# Antibody Fv design against Cas2

The target is the CRISPR-associated protein Cas2 from Acetobacteraceae.

Target sequence: MSVIMITYDLHKPGDSGYNAIYEYIKGYEHRHPVESVWFIDTLKSPKEIRDEMESILPYPENDRLIVIRQKKSGWATFRTPILAKWFNDDSRTWDK

Starting Fv, numbered sequentially along each chain: VH: QVQLVQSGAEVKKPGSSVKVSCKASGYTFSNRDIHWVRQAPGQGLEWMGEIDIYEGRTDYNQRFKGRVTITADESTSTAYMELSSLRSEDTAVYYCARHIGGIGVWLAIWGQGTLVTVSS VL: DIVMTQTPLSLSVTPGQPASISCRSSQSLGGRKKYLFLHWYLQKPGQSPQLLIYEASKRLSGVPDRFSGSGSGTDFTLKISRVEAEDVGVYYCMQRFFGPHTFGQGTKLEIK

The two are predicted to dock like this:
């Protein structure tokens, strides 16, 4: 299991066509600490996540997506205590 | 072993409320959303809503919004669904369910169901 | 709401014969074949629903390989290559593309 960071820049913010992206991400154990950034814990690779999300994006020529496997290393948060607690949970294996 | 165990059957009068419980075990309760689905006798399945346990955020089927309230108690690892202003059409089996998060598999684990009968 | 329409609503099959259940959505259920928001459930008599197929074609661990799913866009199919007595129950397709998530009406499978 690894922690995957997902961030996006959506061409038409608020468009109902993006609901599928949110439903996709919500299928994983997840946290949504800021508007355009999600973290998930999954067995899937960044490439698999990127390919699946690209396939459901309503505007794939314009929407931008970054998917990164996050290593357990230096991090700091400000006003996102829920994310900090989730990072420190013993169930996080961080892509051993 | 992951389990969802629901409260027992209830008989209610029209106009009253019911609160069904769903006790979780075998995993960290706050790490998975809990969903509620009902099934009227001889009929299909109907999604009622969900709760993000850790954030306390809910999403309801608009058909039930205003009558349904979904809550959770982390200290007892228990989710609740309360349906108010009961009518005879609300007679159904009510299920709680959760997903398997590692591979993004939705609603794979279900409680045993709770029969709620609304009659005068 | 996305309406899910199953056909047939009832199916009687001789043991060992194939079965096929169609599910059609009122809207496309996702992208260009990489991820599909369509799942199949079986509810055996007196039991809670159980997940069989997720993402239109992926078998949940422990589901026999005689079950297969296919389709994309608005048209999806569940196939059972050889029906066994334990396959009796009601089959539901379900979408989670848009809230509220919706199920098909169900297809009752019986042994002839």
């Amino acid at each position: 299991m690894s922690v995957i960071m997902i961030t996006y820049d959506l061409h038409k913010p608020g468009d109902s066509g993006y609901n599928a992206i949110y439903e996709y991400i919500k299928g994983y154990e997840h946290r949504h600490p800021v508007e355009s950034v999600w973290f998930i814990d999954t067995l899937k690779s960044p490439k698999e996540i990127r390919d699946e999300m690209e396939s459901i994006l309503p505007y794939p020529e314009n929407d931008r997506l970054i998917v990164i496997r996050q290593k357990k290393s230096g991090w700091a948060t400000f006003r996102t205590p829920i994310l900090a607690k989730w990072f420190n949970d013993d169930s996080r294996t961080w892509d051993k | 072993q992951v389990q969802l165990v629901q409260s027992g059957a209830e008989v209610k009068k029209p106009g009253s409320s019911v609160k069904v419980s769903c006790k979780a075990s075998g995993y960290t309760f706050s790490n998975r959303d809990i969903h509620w689905v009902r099934q009227a006798p001889g009929q299909g399945l109907e999604w009622m809503g969900e709760i993000d346990i850790y954030e306390g955020r809910t999403d309801y089927n608009q058909r039930f919004k205003g009558r349904v309230t979904i809550t959770a108690d982390e200290s007892t690892s228990t989710a609740y669904m309360e349906l108010s202003s009961l009518r005879s059409e609300d007679t159904a089996v009510y299920y709680c369910a959760r997903h398997i998060g590692g591979i993004g598999v939705w609603l794979a684990i279900w409680g045993q169901g709770t029969l709620v009968t609304v009659s005068s | 709401d996305i309406v899910m329409t199953q056909t047939p609503l009832s199916l009687s099959v001789t043991p060992g014969q194939p079965a096929s259940i169609s599910c059609r959505s009122s809207q496309s259920l996702g992208g260009r074949k990489k991820y599909l928001f369509l799942h199949w459930y079986l509810q055996k008599p007196g039991q809670s629903p159980q997940l069989l197929i997720y993402e239109a074609s992926k078998r949940l661990s422990g589901v026999p390989d005689r079950f297969s799913g296919s389709g994309s866009g608005t048209d999806f199919t569940l196939k059972i290559s050889r029906v066994e007595a334990e396959d009796v129950g009601v089959y539901y397709c379900m979408q989670r593309f848009f809230g509220p998530h919706t199920f098909g009406q169900g297809t009752k499978l019986e042994i002839k």

All structures and binding effects described here come from computation, not from measurement.

Trial 1. With heavy-chain E50V, this binder is predicted to bind the target more loosely than the starting design, which serves as the reference until a variant improves on it. Heavy-chain E50, in CDR-H2, forms a salt bridge with target K26 while lying close to the like charge of target E23. Valine removes both the attraction and the repulsion, and the variant cannot be placed on the target with confidence. The likely reading is that the salt bridge is worth more than the neighbouring acid costs. The glutamate stays.

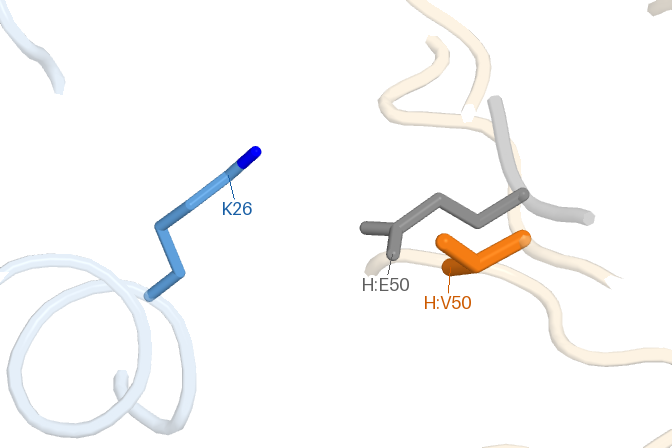
Heavy-chain E50V, with the old side chain in gray, the new one in orange and target K26 in blue. Each close-up shows one of several predicted models, with close polar atoms joined by dashes; only those that persist from model to model count as bonds in the text.

Trial 2. One would expect the light-chain F37Y variant to bind the target more weakly than the reference. Light-chain F37, in CDR-L1, rests against target A20, Y24 and I56, a largely nonpolar patch of helical residues. Tyrosine adds only a hydroxyl, yet no reliable bound structure emerges. That hydroxyl may lack room, or may be buried without a hydrogen-bond partner to replace the water it gives up. The swap is dropped.

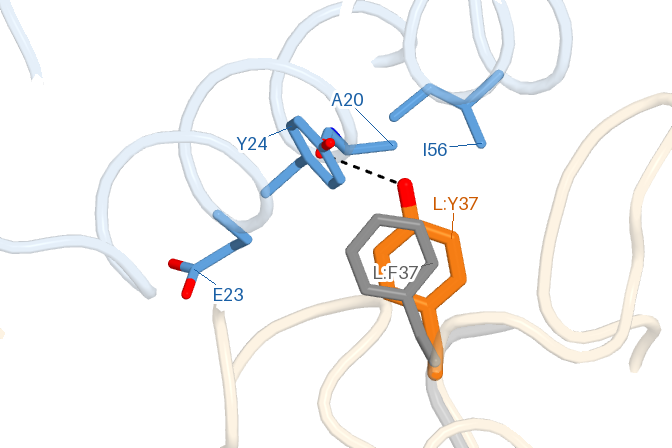
Light-chain F37Y beside target A20, E23, Y24 and I56.

Trial 3. Predicted affinity for the heavy-chain R32Y variant goes up. In the reference, this CDR-H1 arginine lies against E29 in a target loop and forms a salt bridge with it. Tyrosine keeps the packing and makes a hydrogen bond to the same glutamate. Elsewhere, heavy-chain W106 gains contact with target G27, while light-chain E55 loses its salt bridge to target K44. A fairly rigid ring may hold the glutamate at less cost in flexibility than a long arginine does, though the new tryptophan contact could also contribute. This variant becomes the reference.

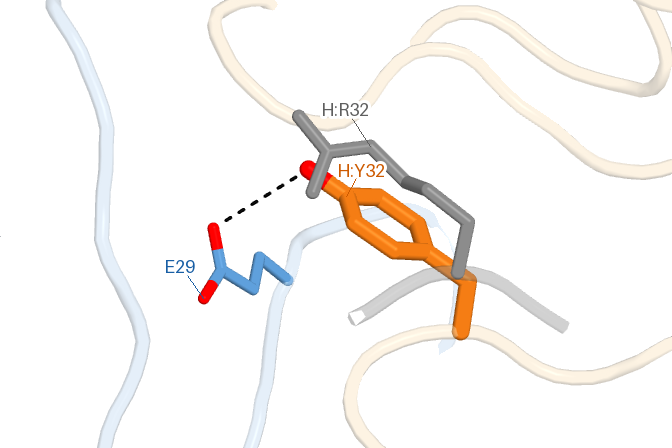
Heavy-chain R32Y next to target E29.

Trial 4. Where light-chain R32S is made, the binder's modelled affinity is roughly preserved. The CDR-L1 arginine hydrogen-bonds to the backbone of target E54, and it both leans on target S55 and shares a backbone-to-backbone hydrogen bond with it. Serine only grazes target S55. Nearby, light-chain K34 picks up contact with target D51, and light-chain Y35 loses contact with target I56. The arginine's interactions therefore seem to add little on balance, or to be easily offset. The reference is unchanged.

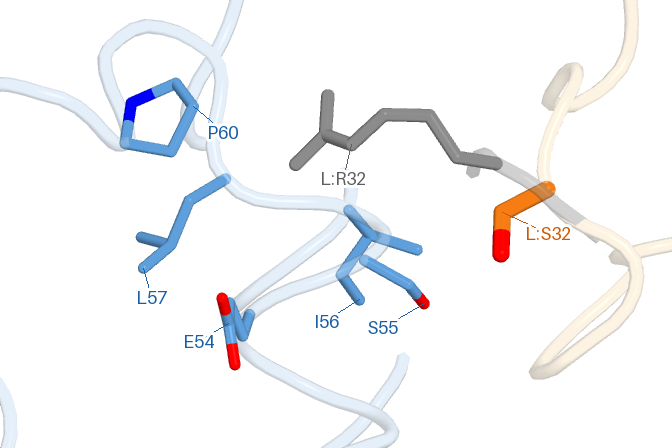
Light-chain R32S with target E54, S55, I56, L57 and P60.

Trial 5. With heavy-chain I103F and light-chain R32K together, the binder is predicted to hold the target more tightly than the reference does. In CDR-H3, the isoleucine touches target L43, whereas phenylalanine covers both L43 and K44 of that target loop. In CDR-L1, lysine gives up the arginine's hydrogen bonds to target E54 and S55 and keeps only faint contact with the latter. A broader ring lying over leucine and the aliphatic part of lysine is a plausible source of the gain, but neither swap is tested alone, so the credit belongs to the pair. Both go forward into the new reference.

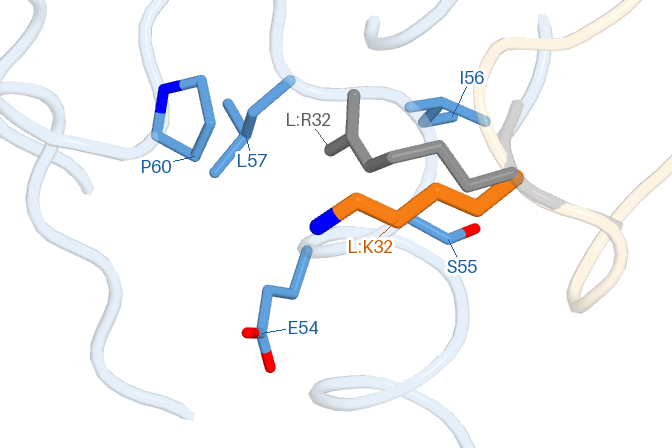
Light-chain R32K near target E54, S55, I56, L57 and P60.

Trial 6. The light-chain H101R variant would be expected to bind far more weakly than the reference. Light-chain H101, in CDR-L3, hydrogen-bonds to E23 on a target helix. Arginine might look like a natural partner for a glutamate, but the variant has no dependable binding geometry. The site probably relies on the size and reach of the histidine ring, which a longer, positively charged side chain does not reproduce. The histidine is retained.

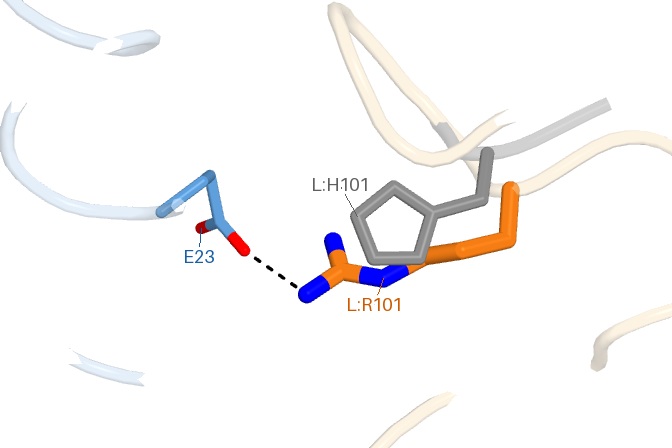
Light-chain H101R alongside target E23.

Trial 7. Predicted affinity for the variant carrying heavy-chain N31K and D52S stays about the same. Heavy-chain N31, in CDR-H1, hydrogen-bonds to target E29 and R31 and sits against E29. Lysine keeps that packing but trades the hydrogen bonds for a salt bridge with target D89 and a hydrogen bond to target S91, which brings it near the positive charge of target R92. In CDR-H2, the aspartate only brushes target H30, and the serine makes no lasting contact. Gains and losses appear to cancel, although the separate effects of the swaps are unknown. Neither is kept.

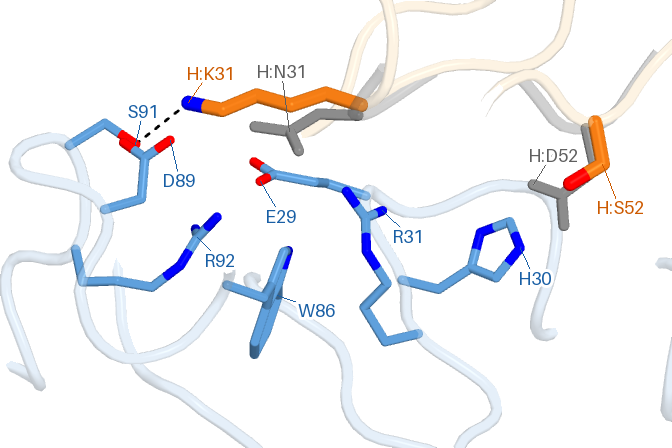
Heavy-chain N31K and D52S among target E29, H30, R31, W86, D89, S91 and R92.

Trial 8. Where heavy-chain Y54D and G104S are made, computed affinity falls steeply. Heavy-chain Y54, in CDR-H2, lies against target R31 and I82, and heavy-chain G104, in CDR-H3, just reaches target G27 and Y28. The variant's position on the target is too uncertain to show new contacts. Aspartate would remove a broad aromatic surface, and serine could crowd the interface or disturb a loop shape that needs glycine. Either or both may be responsible, and the reference stands.

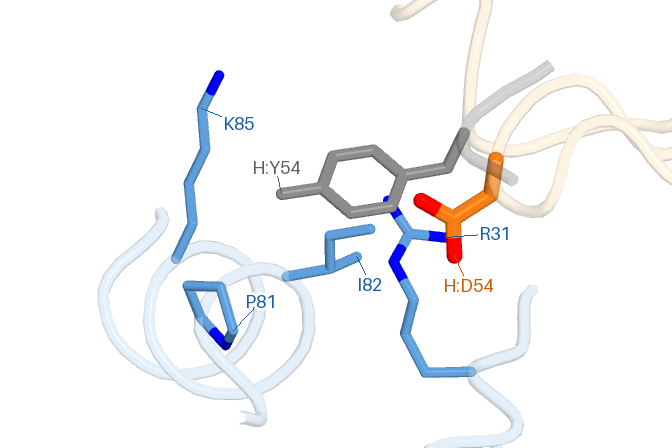
Heavy-chain Y54D with target R31, P81, I82 and K85.

Trial 9. With light-chain R96M, the binder is predicted to bind much more loosely than the reference. This CDR-L3 arginine donates a hydrogen bond to the backbone of target E23. Methionine is also long and flexible, but it has neither a side-chain donor nor a charge, and no convincing complex is obtained. The lost hydrogen bond is the simplest explanation, though the arginine may also help organize the surrounding antibody loops. The swap is not carried forward.

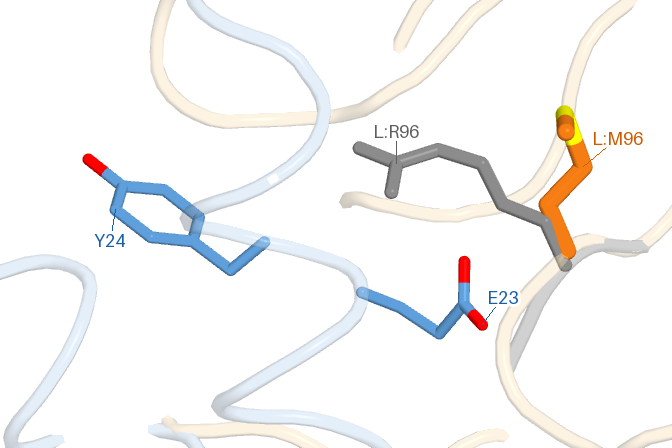
Light-chain R96M, with the variant laid onto the earlier design's pose, beside target E23 and Y24.

Trial 10. One would expect the light-chain K34V variant to bind about as tightly as the reference. The CDR-L1 lysine contacts target S55, and valine contacts both E52 and S55 on that target helix. The lysine forms no salt bridge with the target in the reference, which may be why its charge can go at little cost. The added packing brings no clear benefit, so the reference keeps its lysine.

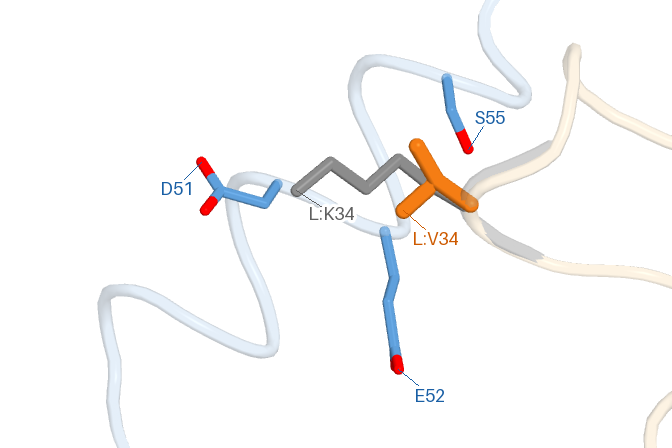
Light-chain K34V next to target D51, E52 and S55.

Trial 11. Predicted affinity for the variant with heavy-chain Y32K and D52Y goes down. At heavy-chain position 32, the tyrosine's packing against target E29 gives way to a salt bridge. At heavy-chain position 52, where aspartate hardly meets target H30, tyrosine presses against target K26 and H30 and hydrogen-bonds to K26. Heavy-chain Y54 also gains a hydrogen bond to target H30, but light-chain H101 loses its bond to target E23. That loss, or the missing ring against target E29, may outweigh the new interactions. The blame cannot be divided between the swaps, and both are dropped.

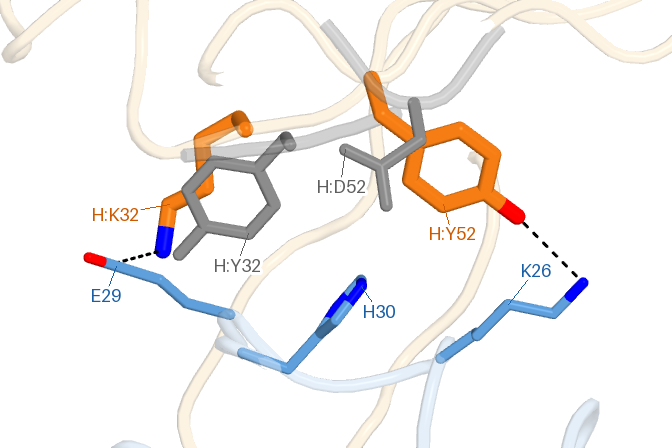
Heavy-chain D52Y and Y32K with target K26, E29 and H30.

Trial 12. Where light-chain Y35F is made, expected affinity holds about steady. The CDR-L1 tyrosine nestles against target Y24, E52 and I56, and phenylalanine keeps the contacts with Y24 and E52. This suggests that the ring does the useful work, with little owed to the hydroxyl or to the contact with target I56. The tyrosine remains in the reference.

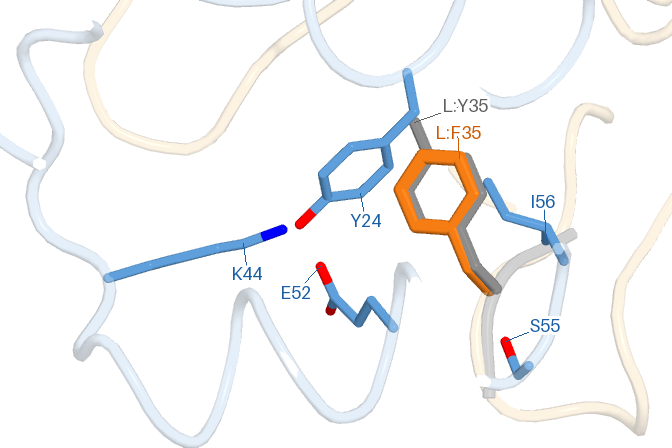
Light-chain Y35F among target Y24, K44, E52, S55 and I56.

Trial 13. With light-chain K34R and R96M, the binder is modelled as binding far more loosely than the reference. The original lysine touches target S55 and the original arginine bonds to the backbone of target E23, but neither replacement can be located reliably on the target. Light-chain R96M alone causes a large predicted loss in trial 9, so it is probably enough to explain this result. Light-chain K34R does not rescue it, and its own effect is unknown. Neither swap is adopted.

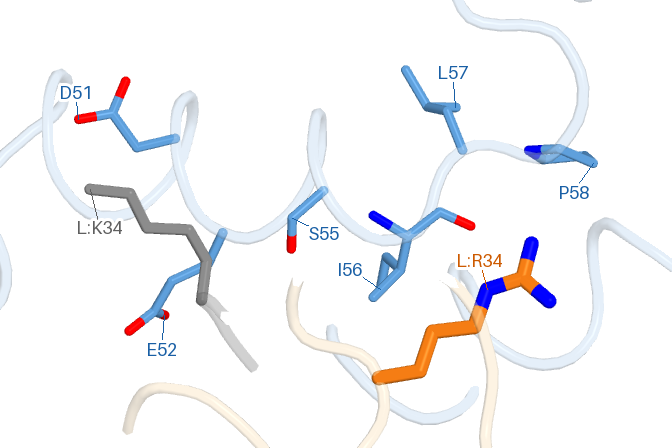
Light-chain K34R, with the variant laid onto the earlier design's pose, near target D51, E52, S55, I56, L57 and P58.

Trial 14. The heavy-chain H99I variant would be expected to bind much more tightly than the reference. The CDR-H3 histidine rests on target G27, where a helix gives way to a loop. Isoleucine keeps that contact and extends it to target Y28. Since glycine leaves the target backbone exposed, a branched nonpolar side chain may fit closely there and be easier to bury than a polar ring. The modest change in contacts does not fully explain the size of the gain. This variant becomes the reference.

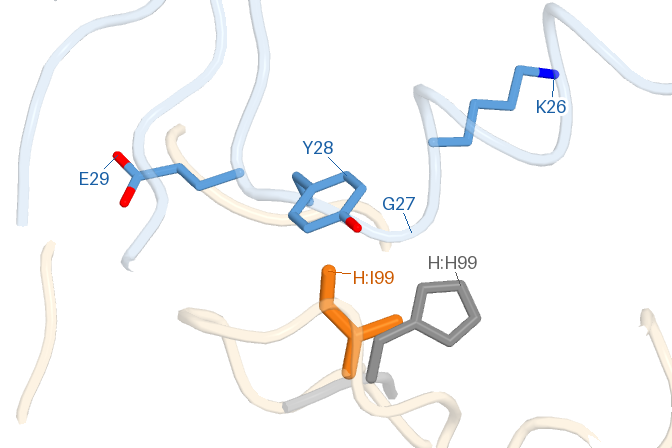
Heavy-chain H99I beside target K26, G27, Y28 and E29.

Trial 15. Predicted affinity for the light-chain H101V variant goes down sharply. The histidine both hydrogen-bonds to target E23 and lies against it, whereas valine makes no consistent contact with the target. CDR-L1 is affected too: light-chain L36 gains contact with target E52, but light-chain K34 leaves target S55, and light-chain Y35 leaves target Y24 and E52. Together with trial 6, this suggests that the position needs a hydrogen-bonding group at a particular distance, which neither a short nonpolar side chain nor a long charged one supplies. The swap is discarded.

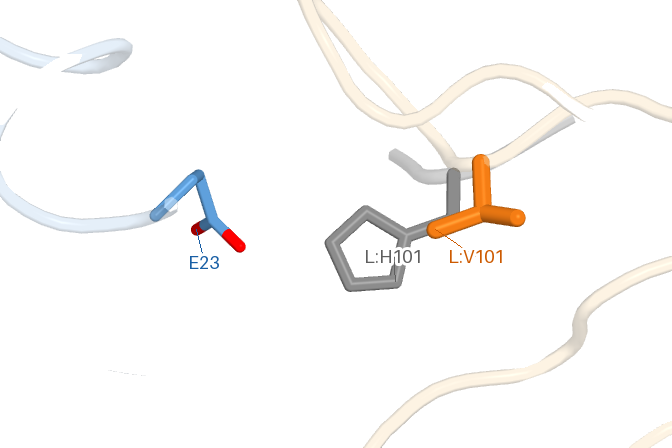
Light-chain H101V next to target E23.

Trial 16. Where light-chain F97N is made, the binder's computed affinity drops a long way. The CDR-L3 phenylalanine covers A20 on a target helix, while asparagine only skims target N19, A20 and E23. Alanine's small side chain probably leaves a shallow nonpolar surface that a large ring can cover and a short amide cannot. The phenylalanine stays.

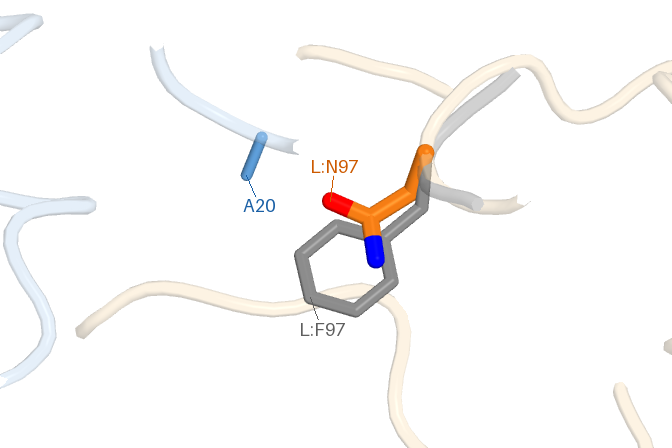
Light-chain F97N beside target A20.

The best design overall is the reference from trial 14, which carries heavy-chain R32Y, H99I and I103F and light-chain R32K. It is predicted to bind far more tightly than the starting design, and its interface is modelled with confidence.

Final Fv: VH: QVQLVQSGAEVKKPGSSVKVSCKASGYTFSNYDIHWVRQAPGQGLEWMGEIDIYEGRTDYNQRFKGRVTITADESTSTAYMELSSLRSEDTAVYYCARIIGGFGVWLAIWGQGTLVTVSS VL: DIVMTQTPLSLSVTPGQPASISCRSSQSLGGKKKYLFLHWYLQKPGQSPQLLIYEASKRLSGVPDRFSGSGSGTDFTLKISRVEAEDVGVYYCMQRFFGPHTFGQGTKLEIK

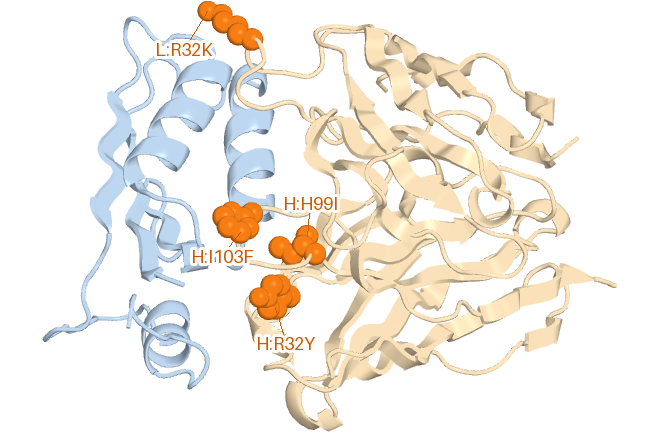
The whole final complex, with the target in pale blue, the binder in pale orange and the side chains that differ from the start as orange spheres.

The predictions favor a binder that covers the target helix around A20 to G27 with nonpolar side chains while meeting its polar groups precisely. The cover comes from phenylalanines at light-chain 37 and 97 around target A20, and from isoleucine at heavy-chain 99 over target G27 and Y28. The polar partners are light-chain H101 for target E23, light-chain R96 for that residue's backbone, and heavy-chain E50 for target K26.

Around this core, the predictions favor aromatic rings: heavy-chain Y32 on target E29, and tyrosine or phenylalanine at light-chain 35 on target Y24 and E52. Heavy-chain Y54 on target R31 and I82 and heavy-chain F103 on target L43 fit the pattern, though their support comes only from paired swaps. Light-chain 32 and 34, near target S55, tolerate smaller uncharged residues. The changes to avoid are adding a hydroxyl at light-chain 37, putting a small polar residue at light-chain 97, and replacing the polar partners of target E23 and K26, even when the replacement offers a complementary charge.